# Fitting a Minibinder to an Acetyltransferase

How does one small protein satisfy a surface that is charged in one place and oily in the next? That is the problem this acetyltransferase poses. Its site mixes arginines and exposed backbone with aliphatic and aromatic side chains, and a binder has to compensate for the water it strips from each polar group.

Here is the target: MSDQDVVLRVAGHSDLDVAGALFRSYLDFYEVKVEDPDAPREYLAQRLRGEESLVLLADVPGAGTVGFAQVYRTFSSLALRPMWILSDLYVDPSGRRSGAGRALLREVLRRAREAGVCGVQLETAYDNHVAQALYEAEGFERDPFHVYFHPLG

And here is our starting design, a helical minibinder of 89 residues: SKSIKEQIKDQVELTELVIADYEEEVKKDPEIAEELEQLYEVRQDLRDLYKEVDDDPDFDYEEIRKRFLEVLDFRADVLDQYVGKNFLK

This is the structural model for those sequences.
Amino acid sequence: MSDQDVVLRVAGHSDLDVAGALFRSYLDFYEVKVEDPDAPREYLAQRLRGEESLVLLADVPGAGTVGFAQVYRTFSSLALRPMWILSDLYVDPSGRRSGAGRALLREVLRRAREAGVCGVQLETAYDNHVAQALYEAEGFERDPFHVYFHPLG
Amino acid sequence: SKSIKEQIKDQVELTELVIADYEEEVKKDPEIAEELEQLYEVRQDLRDLYKEVDDDPDFDYEEIRKRFLEVLDFRADVLDQYVGKNFLK
């Protein structure tokens, strides 16, 4: 299926321009209104500065950096162990037909296993059937818990 | 935990939903027509696996599981070719 070599790497501060641009495209898809064009980049900068997230980038020869994944580290009280949340996974149209999406997902899982966490959790929309099929192919299963959210403005 | 038969049935149903999404998208972006044809093949392969398990209560679990996972892996590769308009959240 893929006919290109995808190279995965951890984003550092020197990557904030390209990671910010990818994150802006991701937010545009979800119709998140971003009035300050620097806010996505600054958000990532703050997470990296605080060592609060892991950001992976996917490079494709000839196309550049085409996708990213962002992981937050947390804990599972029911498992009594650390857990990761895969919060964001995005591939730009320039990365179509490259395999970058699966490559990013597999690299998150590889790193999670190496870190010894109990699992990787994610959320995807009820009607995002493509994402559901991709995640299930990598062994993700739906949890038997509802997610409740109380907005605080 | 679900039986392998139930798992295959669930994946047939998910594949049908994906196909419906691609059938709408191909009207706007003909480039995905090849992927849609591959998804029809995936659906048929899953239906055939389901029937094989349903028809034979003494089926070889490990052989079926291997083929099932291979079909899902192929499906994921097909879907990954078009990631970018279908953001993964």
């Amino acid at each position: 299926m893929s006919d290109q070599d995808v190279v995965l790497r951890v984003a550092g501060h020197s990557d904030l321009d390209v990671a910010g641009a990818l994150f802006r495209s991701y937010l545009d898809f979800y119709e998140v209104k971003v009035e300050d064009p620097d806010a996505p980049r600054e958000y990532l900068a703050q997470r990296l500065r605080g060592e609060e997230s892991l950001v992976l980038l996917a490079d494709v020869p000839g196309a550049g950096t085409v996708g990213f994944a962002q992981v937050y580290r947390t804990f599972s009280s029911l498992a009594l162990r650390p857990m990761w949340i895969l919060s964001d996974l995005y591939v730009d149209p320039s990365g179509r037909r490259s395999g970058a999406g699966r490559a990013l997902l597999r690299e998150v899982l590889r790193r999670a296993r190496e870190a010894g966490v109990c699992g990787v959790q994610l959320e995807t929309a009820y009607d995002n059937h493509v994402a559901q099929a991709l995640y299930e192919a990598e062994g993700f299963e739906r949890d038997p818990f509802h997610v409740y959210f109380h907005p605080l403005g | 935990s679900k039986s392998i038969k139930e798992q295959i049935k669930d994946q047939v149903e998910l594949t049908e939903l994906v196909i419906a999404d691609y059938e709408e998208e191909v009207k706007k972006d003909p480039e995905i027509a090849e992927e849609l044809e591959q998804l029809y093949e995936v659906r048929q392969d899953l239906r055939d696996l389901y029937k094989e398990v349903d028809d034979d209560p003494d089926f070889d679990y490990e052989e079926i599981r291997k083929r099932f996972l291979e079909v899902l892996d192929f499906r994921a590769d097909v879907l990954d070719q078009y990631v970018g308009k279908n953001f993964l959240k």

Every structure and outcome we discuss is computed rather than measured. Mutations are always in the binder, and each variant is compared with the best design so far, which we call the reference.

## 1. Asp21→Ser + Phe87→Tyr

The likely effect of Asp21→Ser + Phe87→Tyr is that binding gets neither stronger nor weaker. In helix 1, serine gives up the aspartate's hydrogen bond to target His129 and only grazes target Val130. In the binder's tail, tyrosine keeps the backbone hydrogen bond to target Asn128. New contacts, including a salt bridge from binder Glu31 to target Arg96, may offset the loss. We keep the starting design.

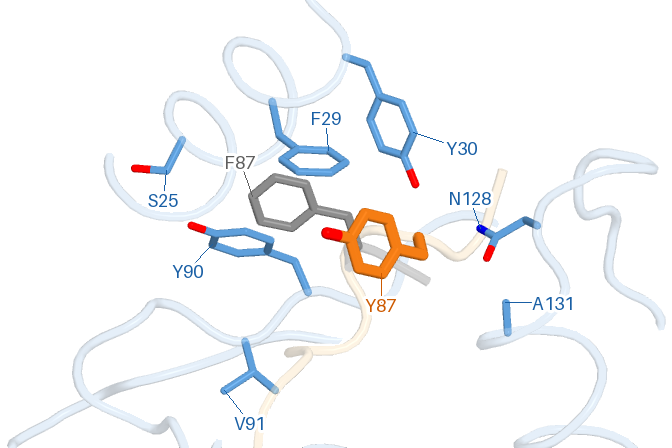
Phe87→Tyr, with the old side chain gray, the new one orange and target residues, including Phe29, Tyr30 and Asn128, blue. The close-ups each come from a single predicted structure, whose polar contacts are dashed; some don't hold up in repeat predictions, and the text doesn't count them.

## 2. Val18→His + Val83→Ile

Grafting Val18→His + Val83→Ile onto the reference is predicted to loosen its grip greatly. Both positions keep their target partners: His129 and Val130 for position 18, Val91 for position 83. Yet binder Gln11 loses its hydrogen bond to target Glu136, and binder Leu14 leaves target Gln132 and Ala133. Extra bulk may displace helix 1, though we cannot blame either mutation alone. Neither is kept.

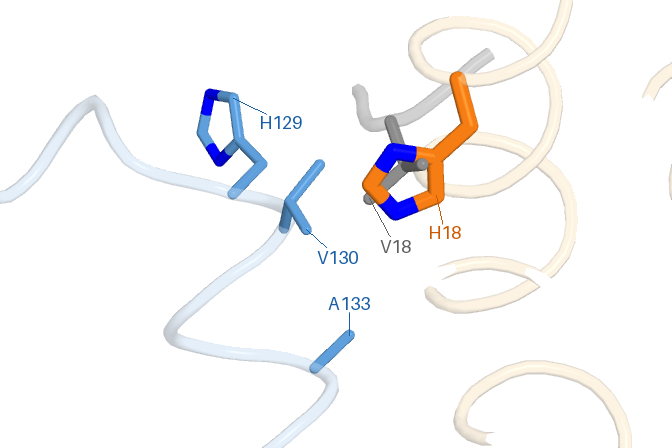
Val18→His beside target His129, Val130 and Ala133.

## 3. Tyr82→Asp + Phe87→Gly

With Tyr82→Asp + Phe87→Gly, predicted affinity is higher. In helix 3, a ring resting against target Arg96 becomes a carboxylate that forms a salt bridge with it, and binder Glu31 pairs with that arginine too. Glycine keeps the backbone bond to target Asn128, which needs no side chain. Charge pairing and a more pliable tail could both contribute, and the pair gives us a new reference.

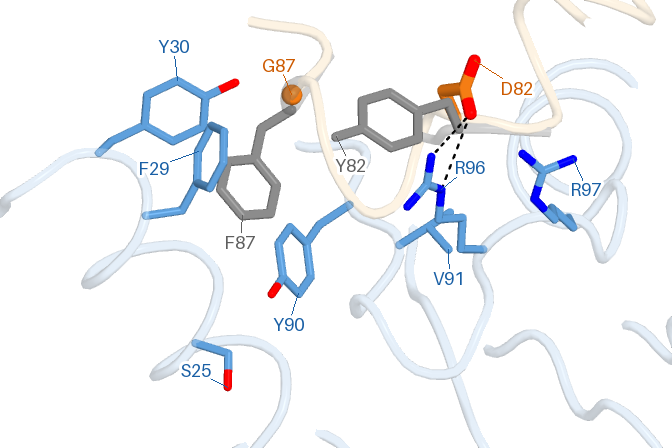
Tyr82→Asp + Phe87→Gly among target residues including Phe29, Tyr30, Arg96 and Arg97.

## 4. Leu17→Val + Leu88→Thr

We expect Leu17→Val + Leu88→Thr to make binding much weaker. Valine still meets target His129. In the tail, however, leucine lies against target Leu89 and Ala131 while its backbone bonds to target Tyr30, Thr124 and Tyr135, and threonine holds no lasting contact at all. That suggests a lost hydrophobic anchor, although the mutations are not separated here. The reference stands.

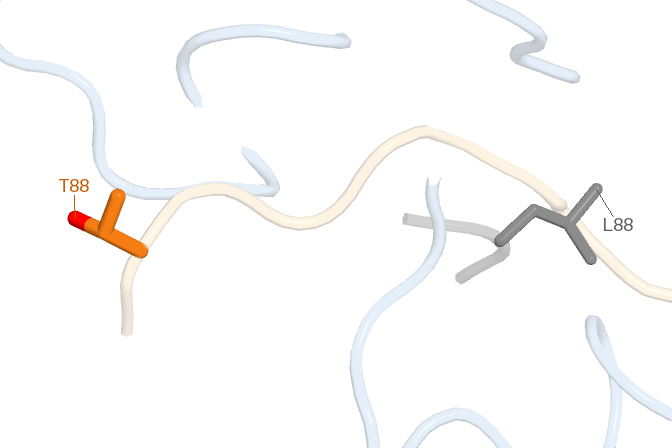
Leu88→Thr, with the old binder laid onto the new pose and no target residue near enough to draw.

## 5. Arg75→Leu

Putting Arg75→Leu into the reference loosens its modelled grip. The arginine, in helix 3, leans on target Ala133, whereas leucine finds no stable partner. The binder shifts, gaining some nonpolar contacts but losing hydrogen bonds from its Gln11 to target Glu136 and from its Gln81 to target Arg97. Arginine may help set the pose in this design, and it stays.

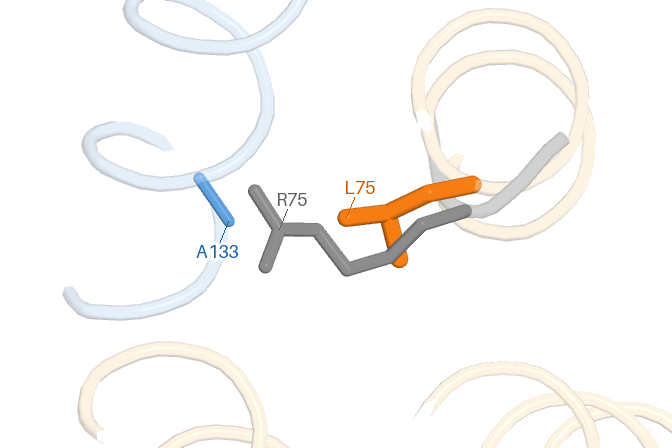
Arg75→Leu next to target Ala133.

## 6. Gln11→Arg + Leu79→Gln

For Gln11→Arg + Leu79→Gln, computed affinity is far lower. In the reference, binder Gln11 bonds to target Glu136 and binder Leu79 covers target Val130. The variant cannot be placed reliably on the target, so we have no new contacts to interpret. A polar amide on a nonpolar patch is one plausible cost, but either mutation could be responsible. Both are dropped.

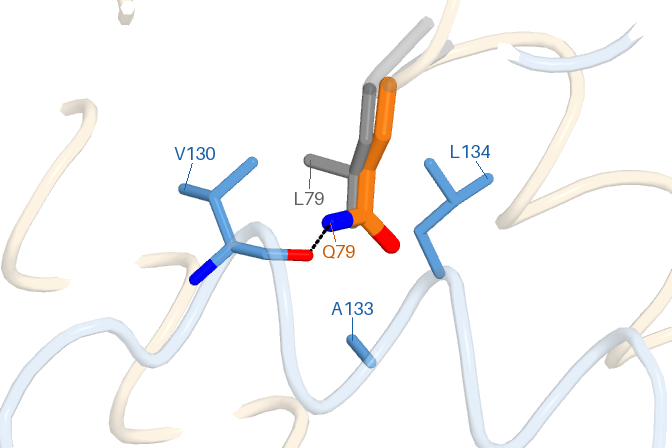
Leu79→Gln with target Val130, Ala133 and Leu134.

## 7. Arg75→Tyr

The predicted effect of Arg75→Tyr is much weaker binding. Tyrosine touches target Ala133 just as arginine does, but it removes a positive charge and adds a rigid ring. The bond from binder Gln11 to target Glu136 disappears again while other contacts form. These changes do not readily explain so large a drop. We keep the arginine.

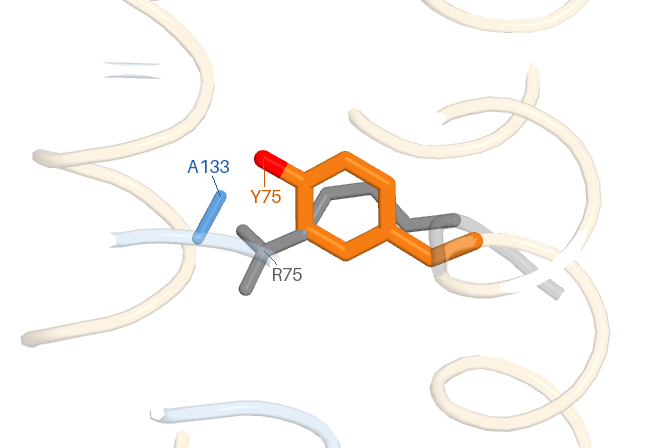
Arg75→Tyr next to target Ala133.

## 8. Gly84→Asp

Adding Gly84→Asp to the reference improves its predicted grip. Glycine, late in helix 3, only brushes target Val91, Asp92 and Pro93. Aspartate settles against target Pro93 and Arg96 and forms a salt bridge with the arginine, while binder Asn86 gains contact with target Val130. The benefit probably comes from filling a vacant spot with a complementary charge. This becomes the reference.

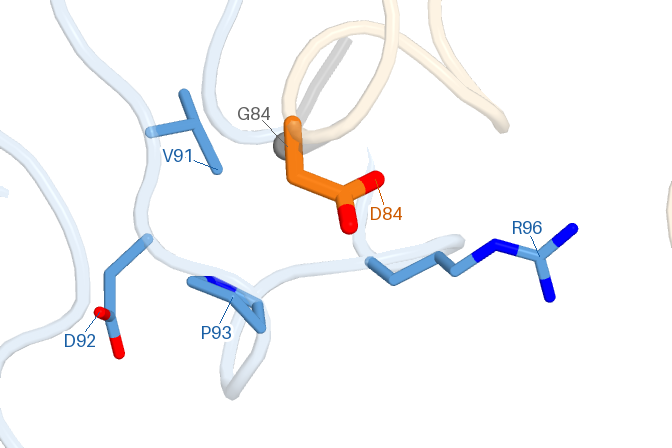
Gly84→Asp beside target Val91, Asp92, Pro93 and Arg96.

## 9. Leu17→Gln + Arg75→Tyr

Variant Leu17→Gln + Arg75→Tyr has a predicted affinity similar to the reference's. Glutamine preserves the contact with target His129, and tyrosine the one with target Ala133. Remember that this tyrosine is very costly in variant 7. Here the binder also carries Gln17 and Asp84, and its Gln11 bond survives, so the cost seems to depend on context. Neither mutation goes forward.

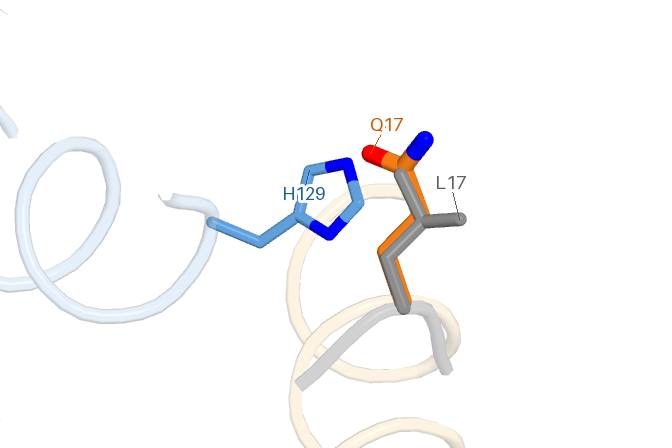
Leu17→Gln against target His129.

## 10. Glu35→Asp + Asp77→Thr

Glu35→Asp + Asp77→Thr is expected to leave binding about as strong as before. The shorter acid in helix 2 still forms a salt bridge with target Arg97. In helix 3, threonine replaces a salt bridge to target Arg102 with a hydrogen bond, perhaps tolerable because binder Asp73 also offers that arginine a charge. The reference is unchanged.

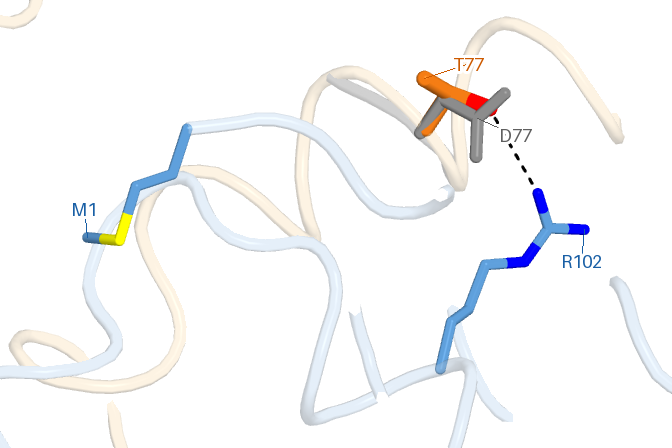
Asp77→Thr with target Met1 and Arg102.

## 11. Leu14→His

Grafting Leu14→His onto the reference leaves its modelled grip about the same. Like leucine, histidine sits against target Gln132 and Ala133, and it trades packing on target His129 for a hydrogen bond to that residue's backbone. Binder Gln11 loses target Glu136 here too, so losing that bond does not always bring a penalty. Leucine stays.

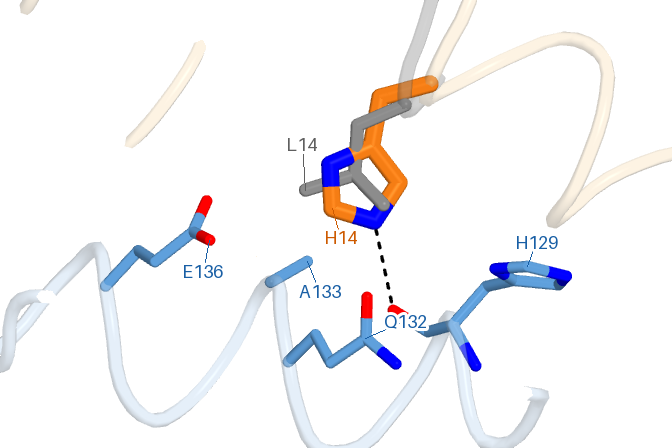
Leu14→His among target His129, Gln132, Ala133 and Glu136.

## 12. Leu88→Gly

With Leu88→Gly, computed affinity falls far below the reference's. Glycine makes backbone hydrogen bonds to target Leu89 and Tyr135, but the side-chain packing against target Leu89 and Ala131 is gone, as are the bonds to target Tyr30 and Thr124. This isolates the position we suspect from variant 4: a sizeable nonpolar side chain appears to seat the tail. We retain leucine.

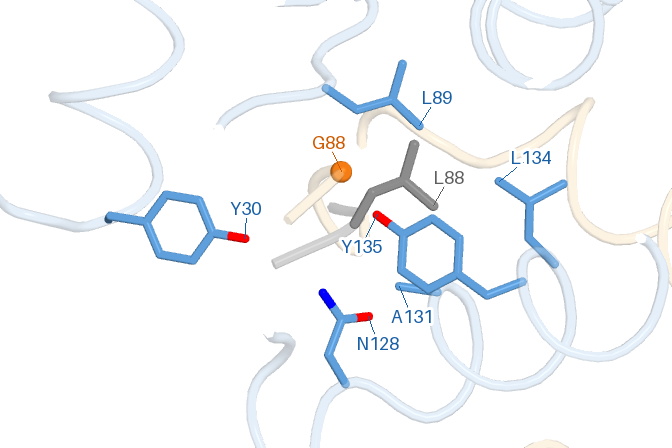
Leu88→Gly among target residues including Tyr30, Leu89, Ala131 and Tyr135.

## 13. Asn86→Tyr

The likely effect of Asn86→Tyr is that binding gets stronger. At the end of helix 3, both residues contact target Val130, but tyrosine adds a backbone hydrogen bond to target Asn128. The bond to target Thr124 also passes from binder Leu88 to binder Lys89. The ring may cover the valine better and settle the neighbouring backbone. We take this as the reference.

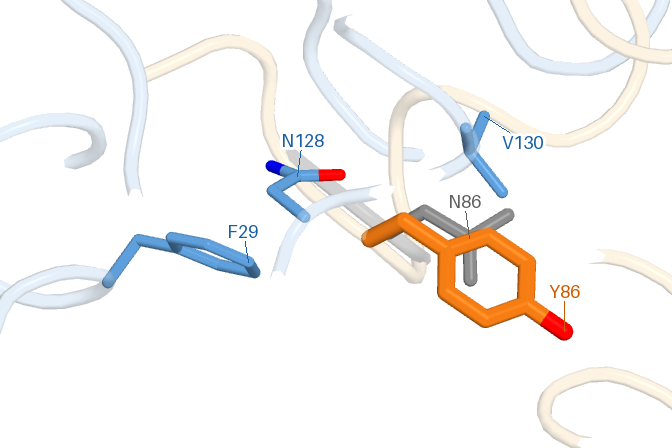
Asn86→Tyr with target Phe29, Asn128 and Val130.

## 14. Asp82→Tyr + Asp84→Gly

Introducing Asp82→Tyr + Asp84→Gly sharply loosens the predicted grip. Both positions return to their starting residues, and both lose their salt bridges to target Arg96. Tyrosine merely rests on the arginine, and glycine skims target Phe29 and Val91. This supports the value of negative charge here, without telling us the separate share of position 82. Both aspartates stay.

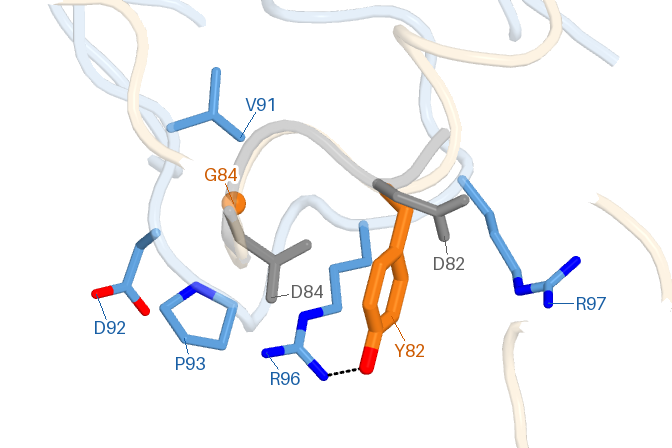
Asp82→Tyr + Asp84→Gly near target Val91, Asp92, Pro93, Arg96 and Arg97.

## 15. Ala76→Arg

For Ala76→Arg, modelled affinity is far lower. The small alanine in helix 3 fits against target Arg102. Arginine reaches target Ala137 but brings positive charge close to target Arg102 and Arg106, and binder Asp73 loses its salt bridges to both. Repulsion and crowding are the probable causes, and we keep alanine.

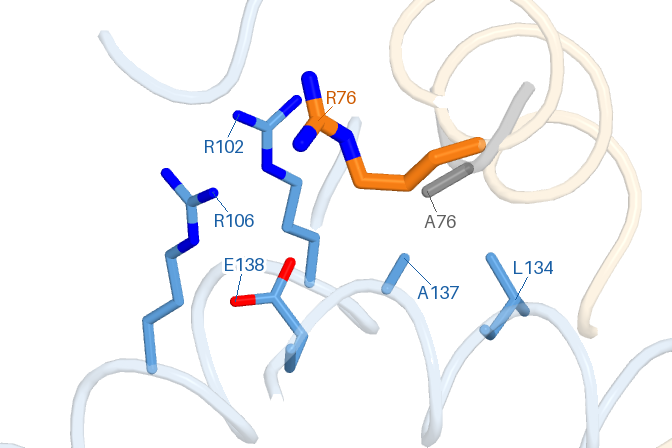
Ala76→Arg among target Arg102, Arg106, Leu134, Ala137 and Glu138.

## 16. Lys89→Leu

We expect Lys89→Leu to make binding neither stronger nor weaker. The binder's terminal residue keeps its backbone bonds to target Tyr30, Thr124 and Asn128 and still lies against Tyr30. It loses a hydrogen bond to the backbone of target Ser87 and gains contact with target Tyr26. That looks like an even exchange, and lysine remains.

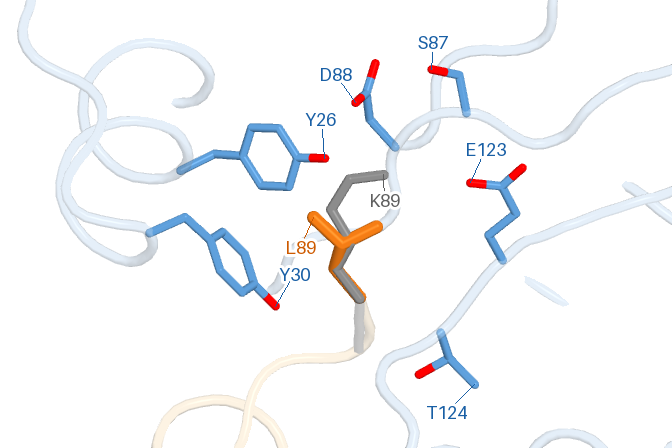
Lys89→Leu among target residues including Tyr26, Tyr30, Ser87 and Thr124.

## 17. Gly87→Tyr

Grafting Gly87→Tyr onto the reference loosens its computed grip. Tyrosine keeps the backbone bond to target Asn128 and adds packing against target Phe29, Tyr30 and Tyr90, yet binder Lys89 loses its backbone bond to target Thr124. Accommodating a ring may disturb the tail, which would also fit the lack of change when one ring replaces another in variant 1. Glycine stays.

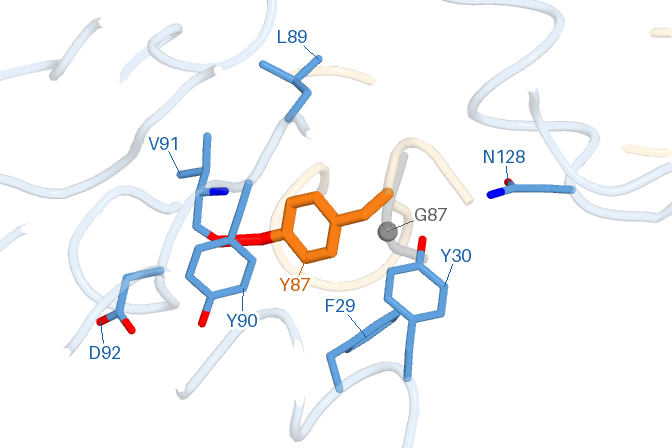
Gly87→Tyr among target residues including Phe29, Tyr30, Tyr90 and Asn128.

## What this target wants

The best design is variant 13, which carries Tyr82→Asp + Gly84→Asp + Asn86→Tyr + Phe87→Gly. Its predicted binding is far better than the starting design's, and its interface is modelled with confidence.

Here is its sequence: SKSIKEQIKDQVELTELVIADYEEEVKKDPEIAEELEQLYEVRQDLRDLYKEVDDDPDFDYEEIRKRFLEVLDFRADVLDQDVDKYGLK

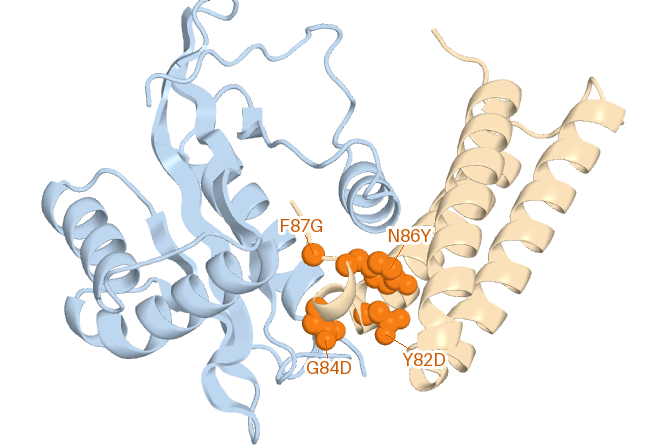
The whole final complex, with the target pale blue, the binder pale orange and side chains that differ from the start as orange spheres.

So what do the predictions favor? First, acids facing the target's arginines. Binder Glu31, Asp82 and Asp84 gather around target Arg96, binder Glu35 meets target Arg97, and binder Asp73 and Asp77 pair with target Arg102, with Asp73 also reaching target Arg106. Binder Asp80 bonds to the target backbone nearby. Within this region, binder position 76 is better as a small alanine than as a bulky cation.

Second, they favor a tail that is anchored by a nonpolar side chain and free to make backbone hydrogen bonds. In the binder, that means tyrosine at 86, glycine at 87 and especially leucine at 88, while 89 accepts lysine or leucine.

Third, they favor preserving the packing along the target helix that begins at His129. Binder positions 14 and 17 tolerate some polar replacements, and arginine is the safer choice at 75. Binder Val18 and Leu79 are worth keeping, though that evidence comes from paired mutations.

The changes to avoid, on these predictions, are stripping away the acids around target Arg96, adding positive charge beside target Arg102, shrinking the binder's Leu88 anchor, and adding bulk that gains contacts at the expense of the tail's backbone bonds.